The target was Pcc1 from Nitrososphaerota, a small archaeal protein annotated as a transcription factor. Its site comprised a long C-terminal helix, a shorter helix beside it and the N-terminal strand, a largely hydrophobic surface bordered by charged residues.

Target sequence: MAKVAIEILIPRNSIGNVIYTAVKPEVEDVKSRRTHVTLEKKGQVLTLGIRASDITAARAAVNSFIRLLHVVIDVSKVVEDGV

Starting minibinder: MDYDRLTLILLIDPDGKDGFVPIRDDNGDEFVYDRETFEELRRDVRENKGKYADDARRFFRRVKKAFQ

Every structure and binding outcome described here came from a computational prediction rather than an experiment. Changed residues always belong to the binder, and the partners they touched belong to the target.

The first round made E30T/R58K. Glu30, in a loop, had no lasting contact, while Arg58 in the second helix formed a salt bridge with the target's Glu26. Predicted binding was sharply reduced, and the binder could not be placed reliably. Lysine keeps the charge but may not reproduce arginine's reach and geometry, although either change could have been responsible.

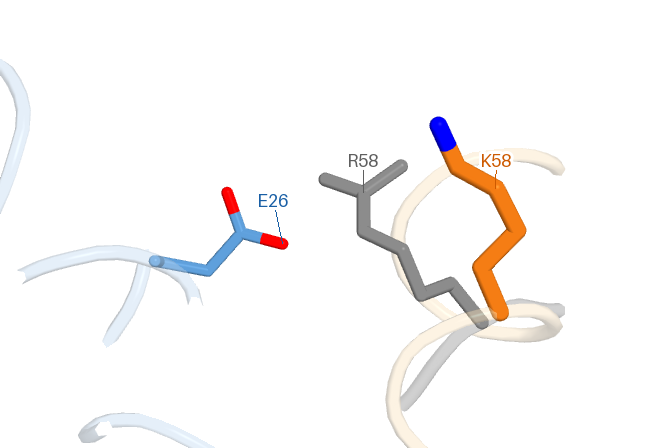
R58K is shown beside the target's Glu26, with the old side chain gray, the new one orange and target residues blue. These views use one predicted model apiece and draw its polar contacts as dashes; the text counts only contacts that most of the models share.

D44W/V63Y altered both helices. Asp44 had paired with the target's Arg67, and Val63 had nestled among Val18, Val75, Ser76 and Val79. The variant was a far poorer predicted binder, with no dependable binding mode. It plausibly suffered from both a lost salt bridge and a ring crowded into a valine-sized space.

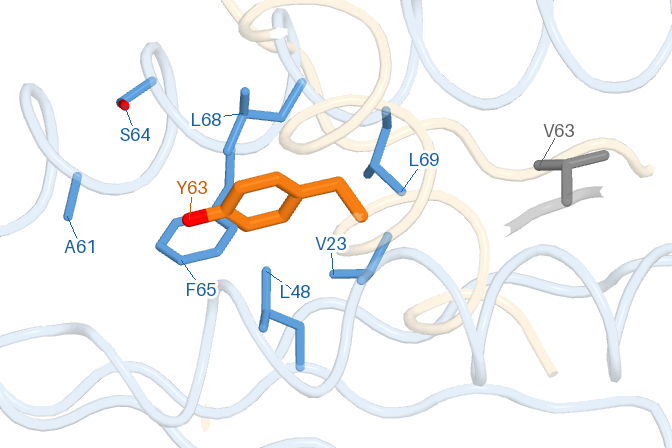
V63Y is overlaid on the earlier pose, near target residues including Val23, Phe65, Leu68 and Leu69.

Y52L came alone, replacing a second-helix ring that lay against the target's Arg67 and Val71. This change was expected to hurt badly, and the complex became uncertain. Leucine probably could not supply the broad face that tyrosine offered both partners.

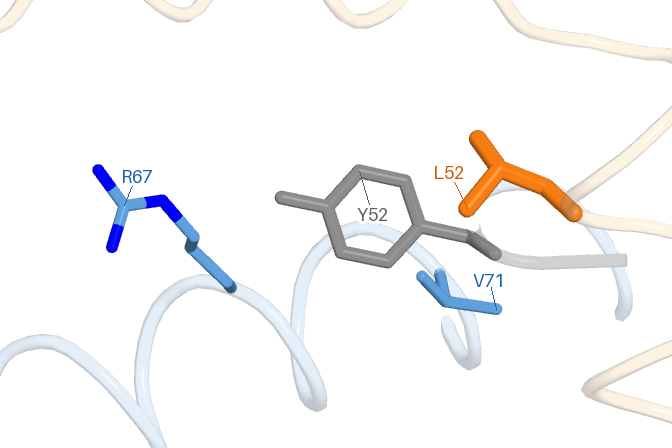
Y52L is overlaid on the earlier pose beside the target's Arg67 and Val71.

Next came L6T/A56L/F59L/R62M. Leu6 had no stable partner, and Ala56 only grazed Val71 and Val75. Phe59 sat among the target's Ala22, Glu26, Leu68, Val71 and Val72, while Arg62 leaned on Pro25, hydrogen-bonded to the Ala22 backbone and paired with Glu26. The predicted effect was strongly negative, leaving no trustworthy pose. Losing the ring and the charge seemed the likeliest cause, though neither was isolated.

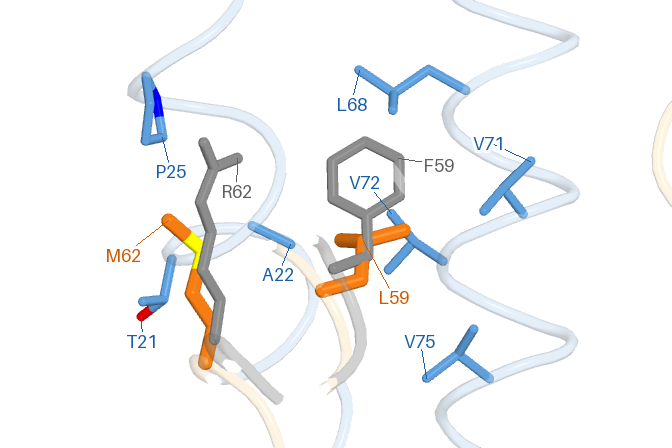
F59L and R62M are shown with the target's Ala22, Pro25, Leu68, Val71 and Val72.

I12F/F59H changed the same phenylalanine, together with Ile12, a first-strand residue without a regular contact. The pair was predicted to diminish binding greatly, and no convincing complex emerged. Histidine, being smaller and more polar, probably suited the hydrophobic pocket poorly, though Phe12 may have contributed.

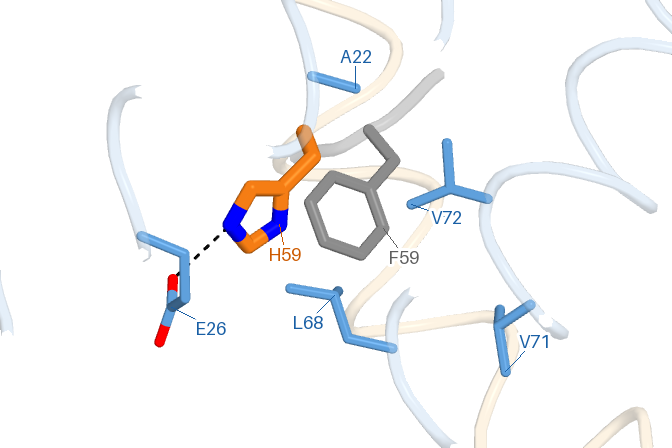
F59H is shown among the target's Ala22, Glu26, Leu68, Val71 and Val72.

L41Q replaced a first-helix leucine resting on the target's Ile66 and Arg67. Predicted binding was improved, and this became the current lead. Gln41 stayed against Arg67 and hydrogen-bonded to Asn63, which the binder's Tyr33 released. The binder's Asp26 also bonded to the backbone of the target's Met1. An amide apparently suited this polar edge better than leucine did.

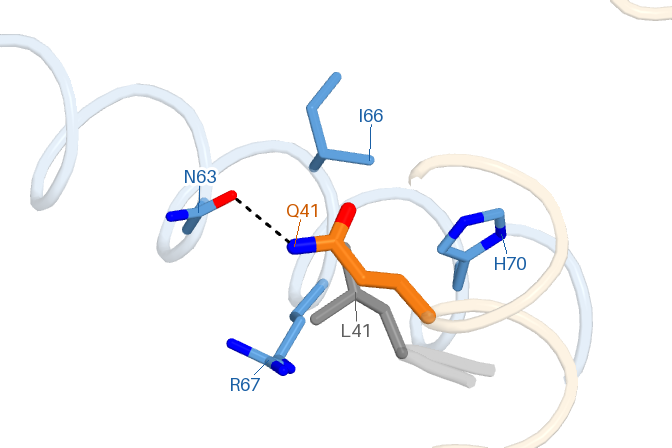
L41Q is shown with the target's Asn63, Ile66, Arg67 and His70.

In F31P/F60Y, the loop residue Phe31 had covered the target's Ile55, Ala58, Arg59 and Val62, and Phe60 had lain on Val75 and Val79. Predicted binding was essentially unchanged, so the lead stayed. Tyr60 kept both valines, but Pro31 merely brushed Arg59. The contacts did not explain why that loss cost so little.

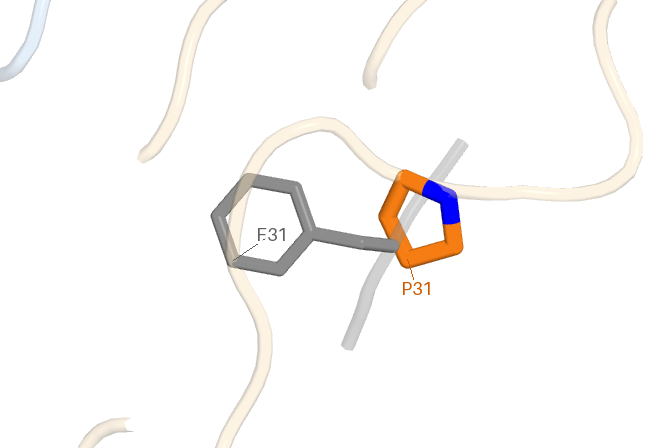
F31P is shown with the old binder overlaid on the new pose and no target residue close enough to draw.

L6V shortened a first-strand residue that, in the current lead, touched the target's Ile10 and Ile73. The predicted effect was neutral, and the change was not kept. Val6 only skimmed Ala5, suggesting that the leucine's contacts had been worth little.

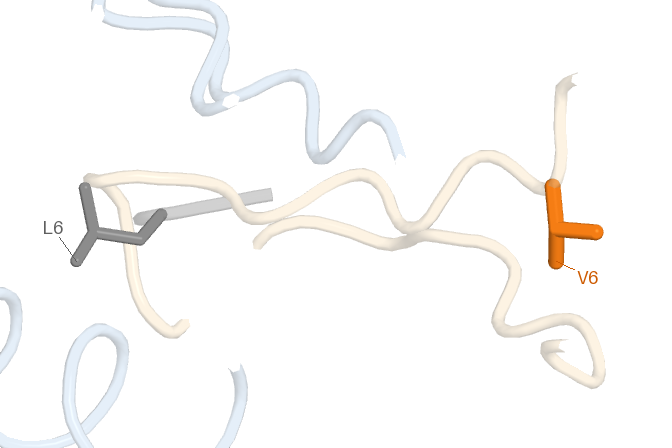
L6V is shown with the old binder overlaid on the new pose, without nearby target residues.

L6V returned in L6V/L8I/I12V/D18L. Leu8 had touched the target's Ile6, whereas Ile12 and the second strand's Asp18 had no settled partners. This was a better predicted binder and became the current lead. The first strand now paired with the target's through backbone hydrogen bonds: Val6 with Lys3 and Ala5, Ile8 with Ala5 and Glu7, and Val12 with Leu9. Leu18 met Leu69, His70 and Ile73. Valine and isoleucine favor strands and may have encouraged the pairing, but no single change could be credited.

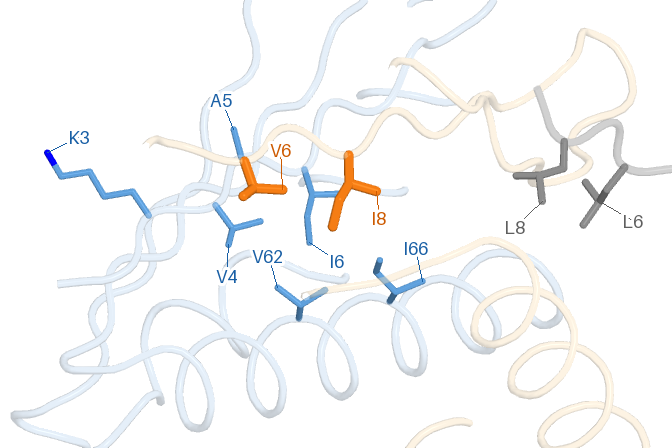
L8I and L6V are shown, old binder overlaid on the new pose, with the target's Lys3 to Ile6, Val62 and Ile66.

D4E/A66E followed. Asp4 had been in marginal contact with the target's Lys3, and Ala66 had rested on Val18 and Thr21. The pair was expected neither to help nor to hurt, and was set aside. Glu4 made a backbone bond with Lys3 and Glu66 hydrogen-bonded to Thr21, but the binder's Val63 slipped off Val75 and Ser76. Gains and losses may have cancelled.

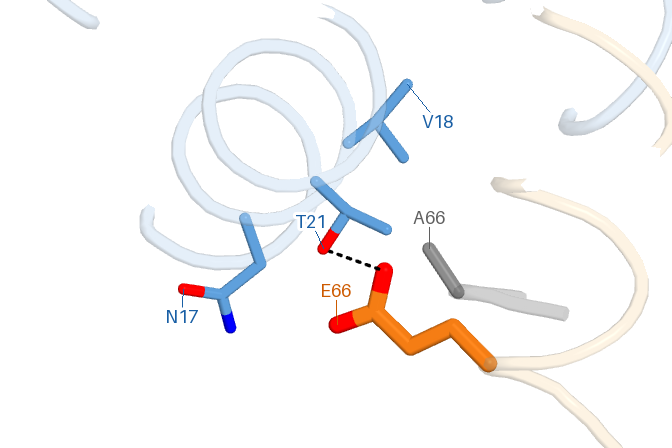
A66E is shown with the target's Asn17, Val18 and Thr21.

D4H/L11R revisited Asp4 and also replaced Leu11, which lay against the target's Leu9. These changes were predicted to boost binding and were carried forward. His4 formed backbone bonds with Met1 and Lys3 and touched Ala2 and Ile55, while Arg11 kept the Leu9 contact. The longer strand pairing was a plausible cause, though histidine's share was not separated from arginine's.

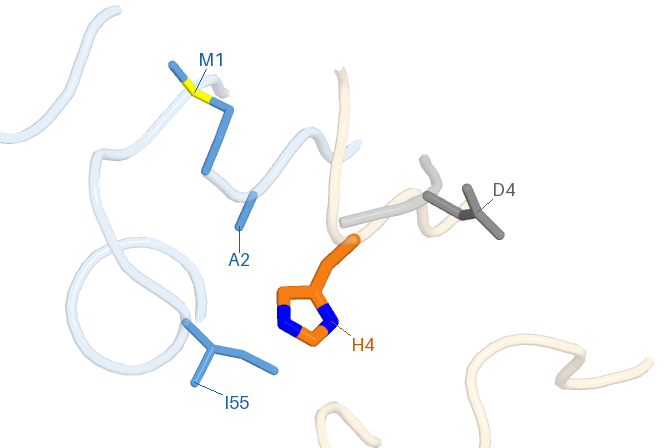
D4H is shown with the target's Met1, Ala2 and Ile55.

H4Y/G16I exchanged that histidine along with Gly16, a second-strand residue just within reach of the target's Ile15 and Ile73. Predicted binding fell steeply. Neither new residue found a lasting partner, and the binder's Leu10 lost its backbone bond to Leu9. The bulkier ring or the branched isoleucine may have disturbed the strand pairing.

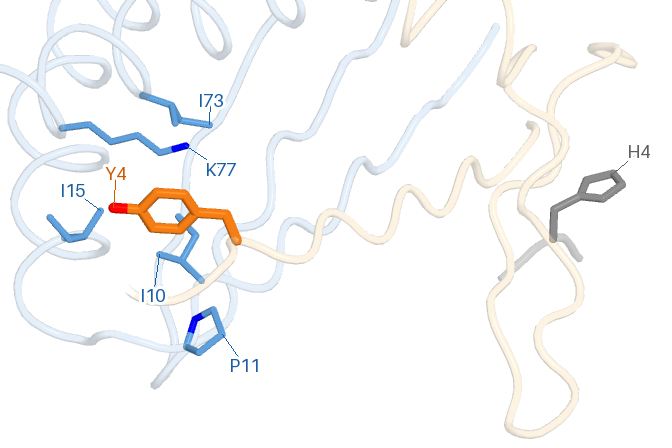
H4Y is shown, old binder overlaid on the new pose, with the target's Ile10, Pro11, Ile15, Ile73 and Lys77.

In R5M/F38H, Arg5 had only grazed the target's Lys3, while Phe38 in the first helix had spanned Ile66 and His70. The predicted effect was negative. Met5 settled against Lys3, but His38 retained only His70, and the binder's Arg46 lost its salt bridge with Asp74. Poorer hydrophobic cover of Ile66 may have been the cost.

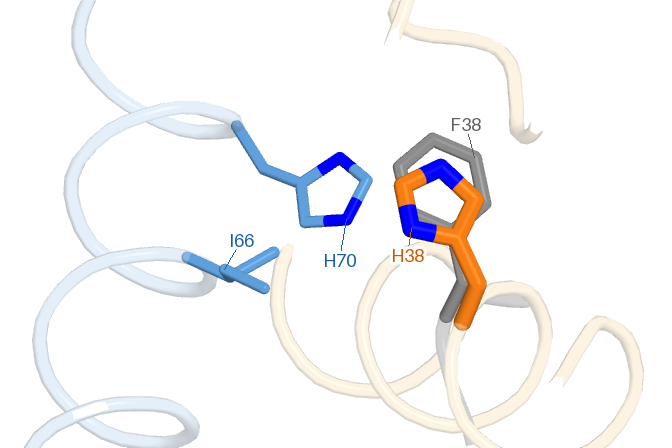
F38H is shown with the target's Ile66 and His70.

H4D/F38T combined the strand's His4, paired with the target's Met1 and Lys3, with that same ring over Ile66 and His70. The result was a much poorer predicted binder that could not be positioned with any certainty. Aspartate had been tolerated in earlier leads, so suspicion fell more on the small threonine.

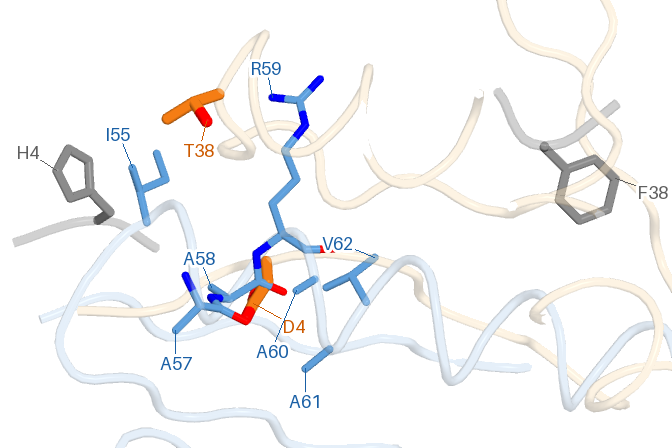
H4D and F38T are overlaid on the earlier pose, near the target's Ile55 and Ala57 to Val62.

H4P/L18H/A56M/R58V altered His4 again, along with Leu18 on the target's Leu69, His70 and Ile73, Ala56 at the fringe of Val71 and Val75, and Arg58 opposite Glu26. The set was expected to hurt severely. Met56 reached Val75, but the other new residues held no steady contacts. Proline cannot donate a backbone hydrogen bond and valine cannot form a salt bridge, so several causes were plausible.

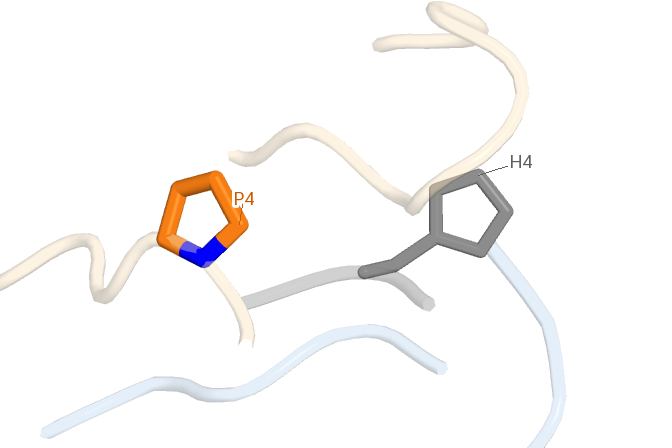
H4P is shown with the old binder overlaid on the new pose and no target residue within drawing range.

F60Y was then tried alone, on the ring lying over the target's Val75 and Val79. Predicted binding stayed about the same, and Phe60 was retained. Tyrosine made the same contacts, its hydroxyl apparently adding little.

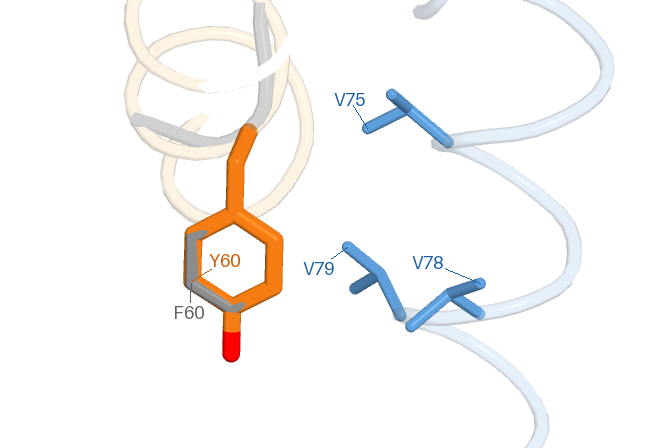
F60Y is shown with the target's Val75, Val78 and Val79.

In V6L/G16L, Val6 had paired with the target's Lys3 and Ala5 and touched Val4, while Gly16 had hovered near Ile15 and Ile73. Predicted binding was improved, making this the current lead. Leu6 reproduced valine's contacts, whereas Leu16 reached Ile15, Ser76, Lys77 and Glu80. Filling the space beside glycine was the likelier benefit, though it was not tested alone.

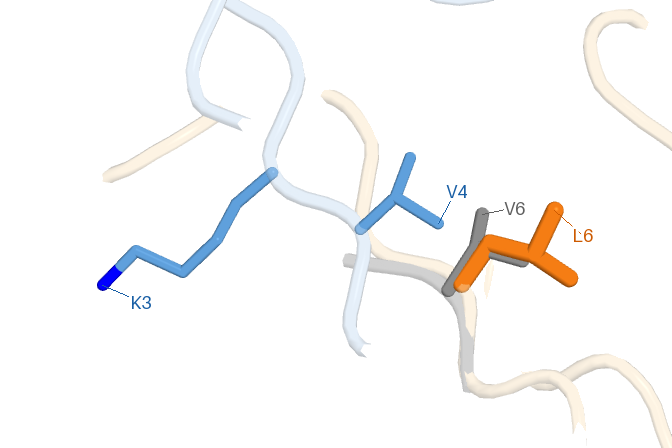
V6L is shown with the target's Lys3 and Val4.

I9H/L16D/R42Y/R46N replaced that Leu16, plus Ile9 on the target's Leu9, Arg42 on His70 and Arg46, which paired with Asp74. The combination was predicted to diminish binding drastically and gave no reliable complex. Placing aspartate near Ile15 and Glu80 was probably unfavorable, as was removing the salt bridge.

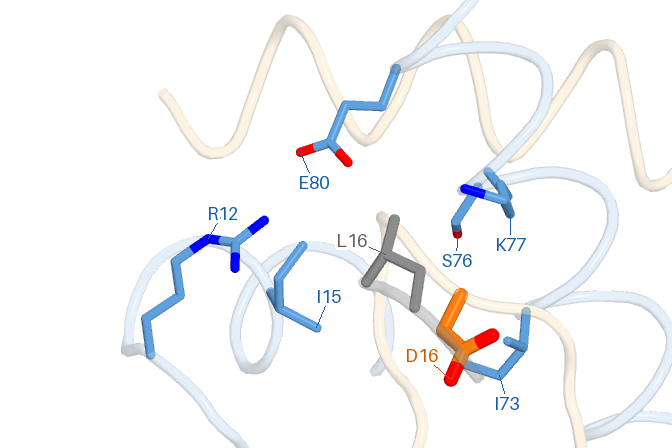
L16D is overlaid on the earlier pose among target residues including Ile15, Ser76, Lys77 and Glu80.

I8S/P14D changed Ile8, which paired with the target's Ala5 and Glu7 and touched Ile6 and Ile66, and the loop's Pro14, which met Pro11 and Arg12. Predicted binding was greatly reduced. The pose shifted, both new residues made only glancing contacts, and the binder's His4 lost its backbone pairing. The strand may have needed the hydrophobic anchor, the rigid proline or both.

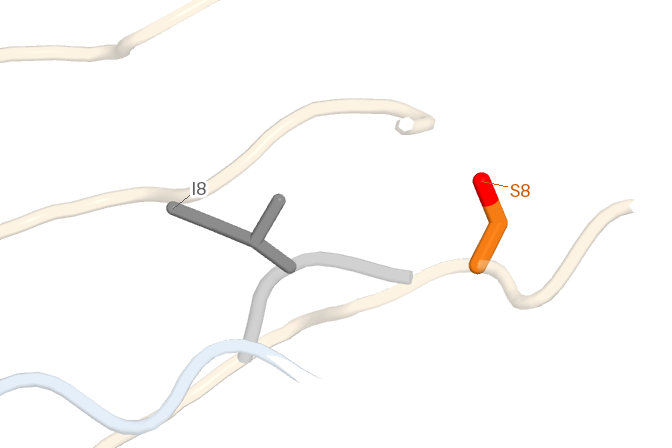
I8S is shown with the old binder overlaid on the new pose, with no target residue near enough to appear.

The best design came from the V6L/G16L round and carried D4H/L8I/L11R/I12V/G16L/D18L/L41Q relative to the start. It was a far better predicted binder, with a confidently modelled interface.

Final sequence: MDYHRLTIILRVDPDLKLGFVPIRDDNGDEFVYDRETFEEQRRDVRENKGKYADDARRFFRRVKKAFQ

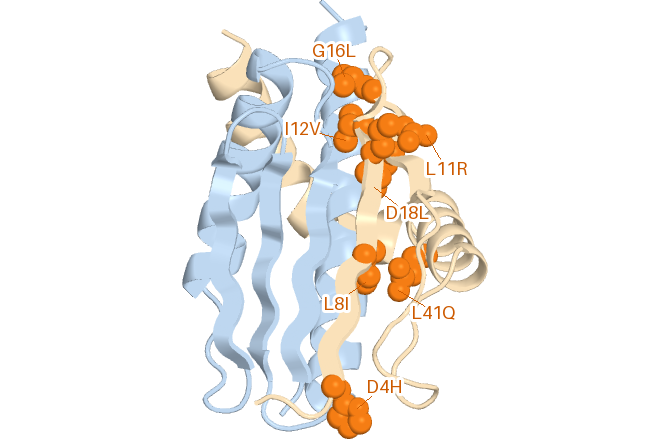
The final complex is shown with the target pale blue, the binder pale orange and side chains differing from the start as orange spheres.

The predictions favored a binder that gripped the target's helices while pairing with its N-terminal strand from Met1 to Leu9. On the binder's strands, that meant His4, Ile8 and Val12, with leucines at 16 and 18 against the long helix. On its helices, they favored aromatic rings at 38, 52 and 59, a compact Val63, and Gln41 facing the target's Asn63. Around the rim, the best design kept Arg58 and Arg62 opposite the target's Glu26, Asp44 opposite Arg67, and Arg46 opposite Asp74.

Binder positions 6, 31 and 60 appeared more forgiving. The predictions argued against shrinking the helical aromatic anchors, enlarging Val63, removing salt bridges, or putting polar residues at 8, 16 or 18, though most of those warnings came from combined changes and only Y52L was tested alone.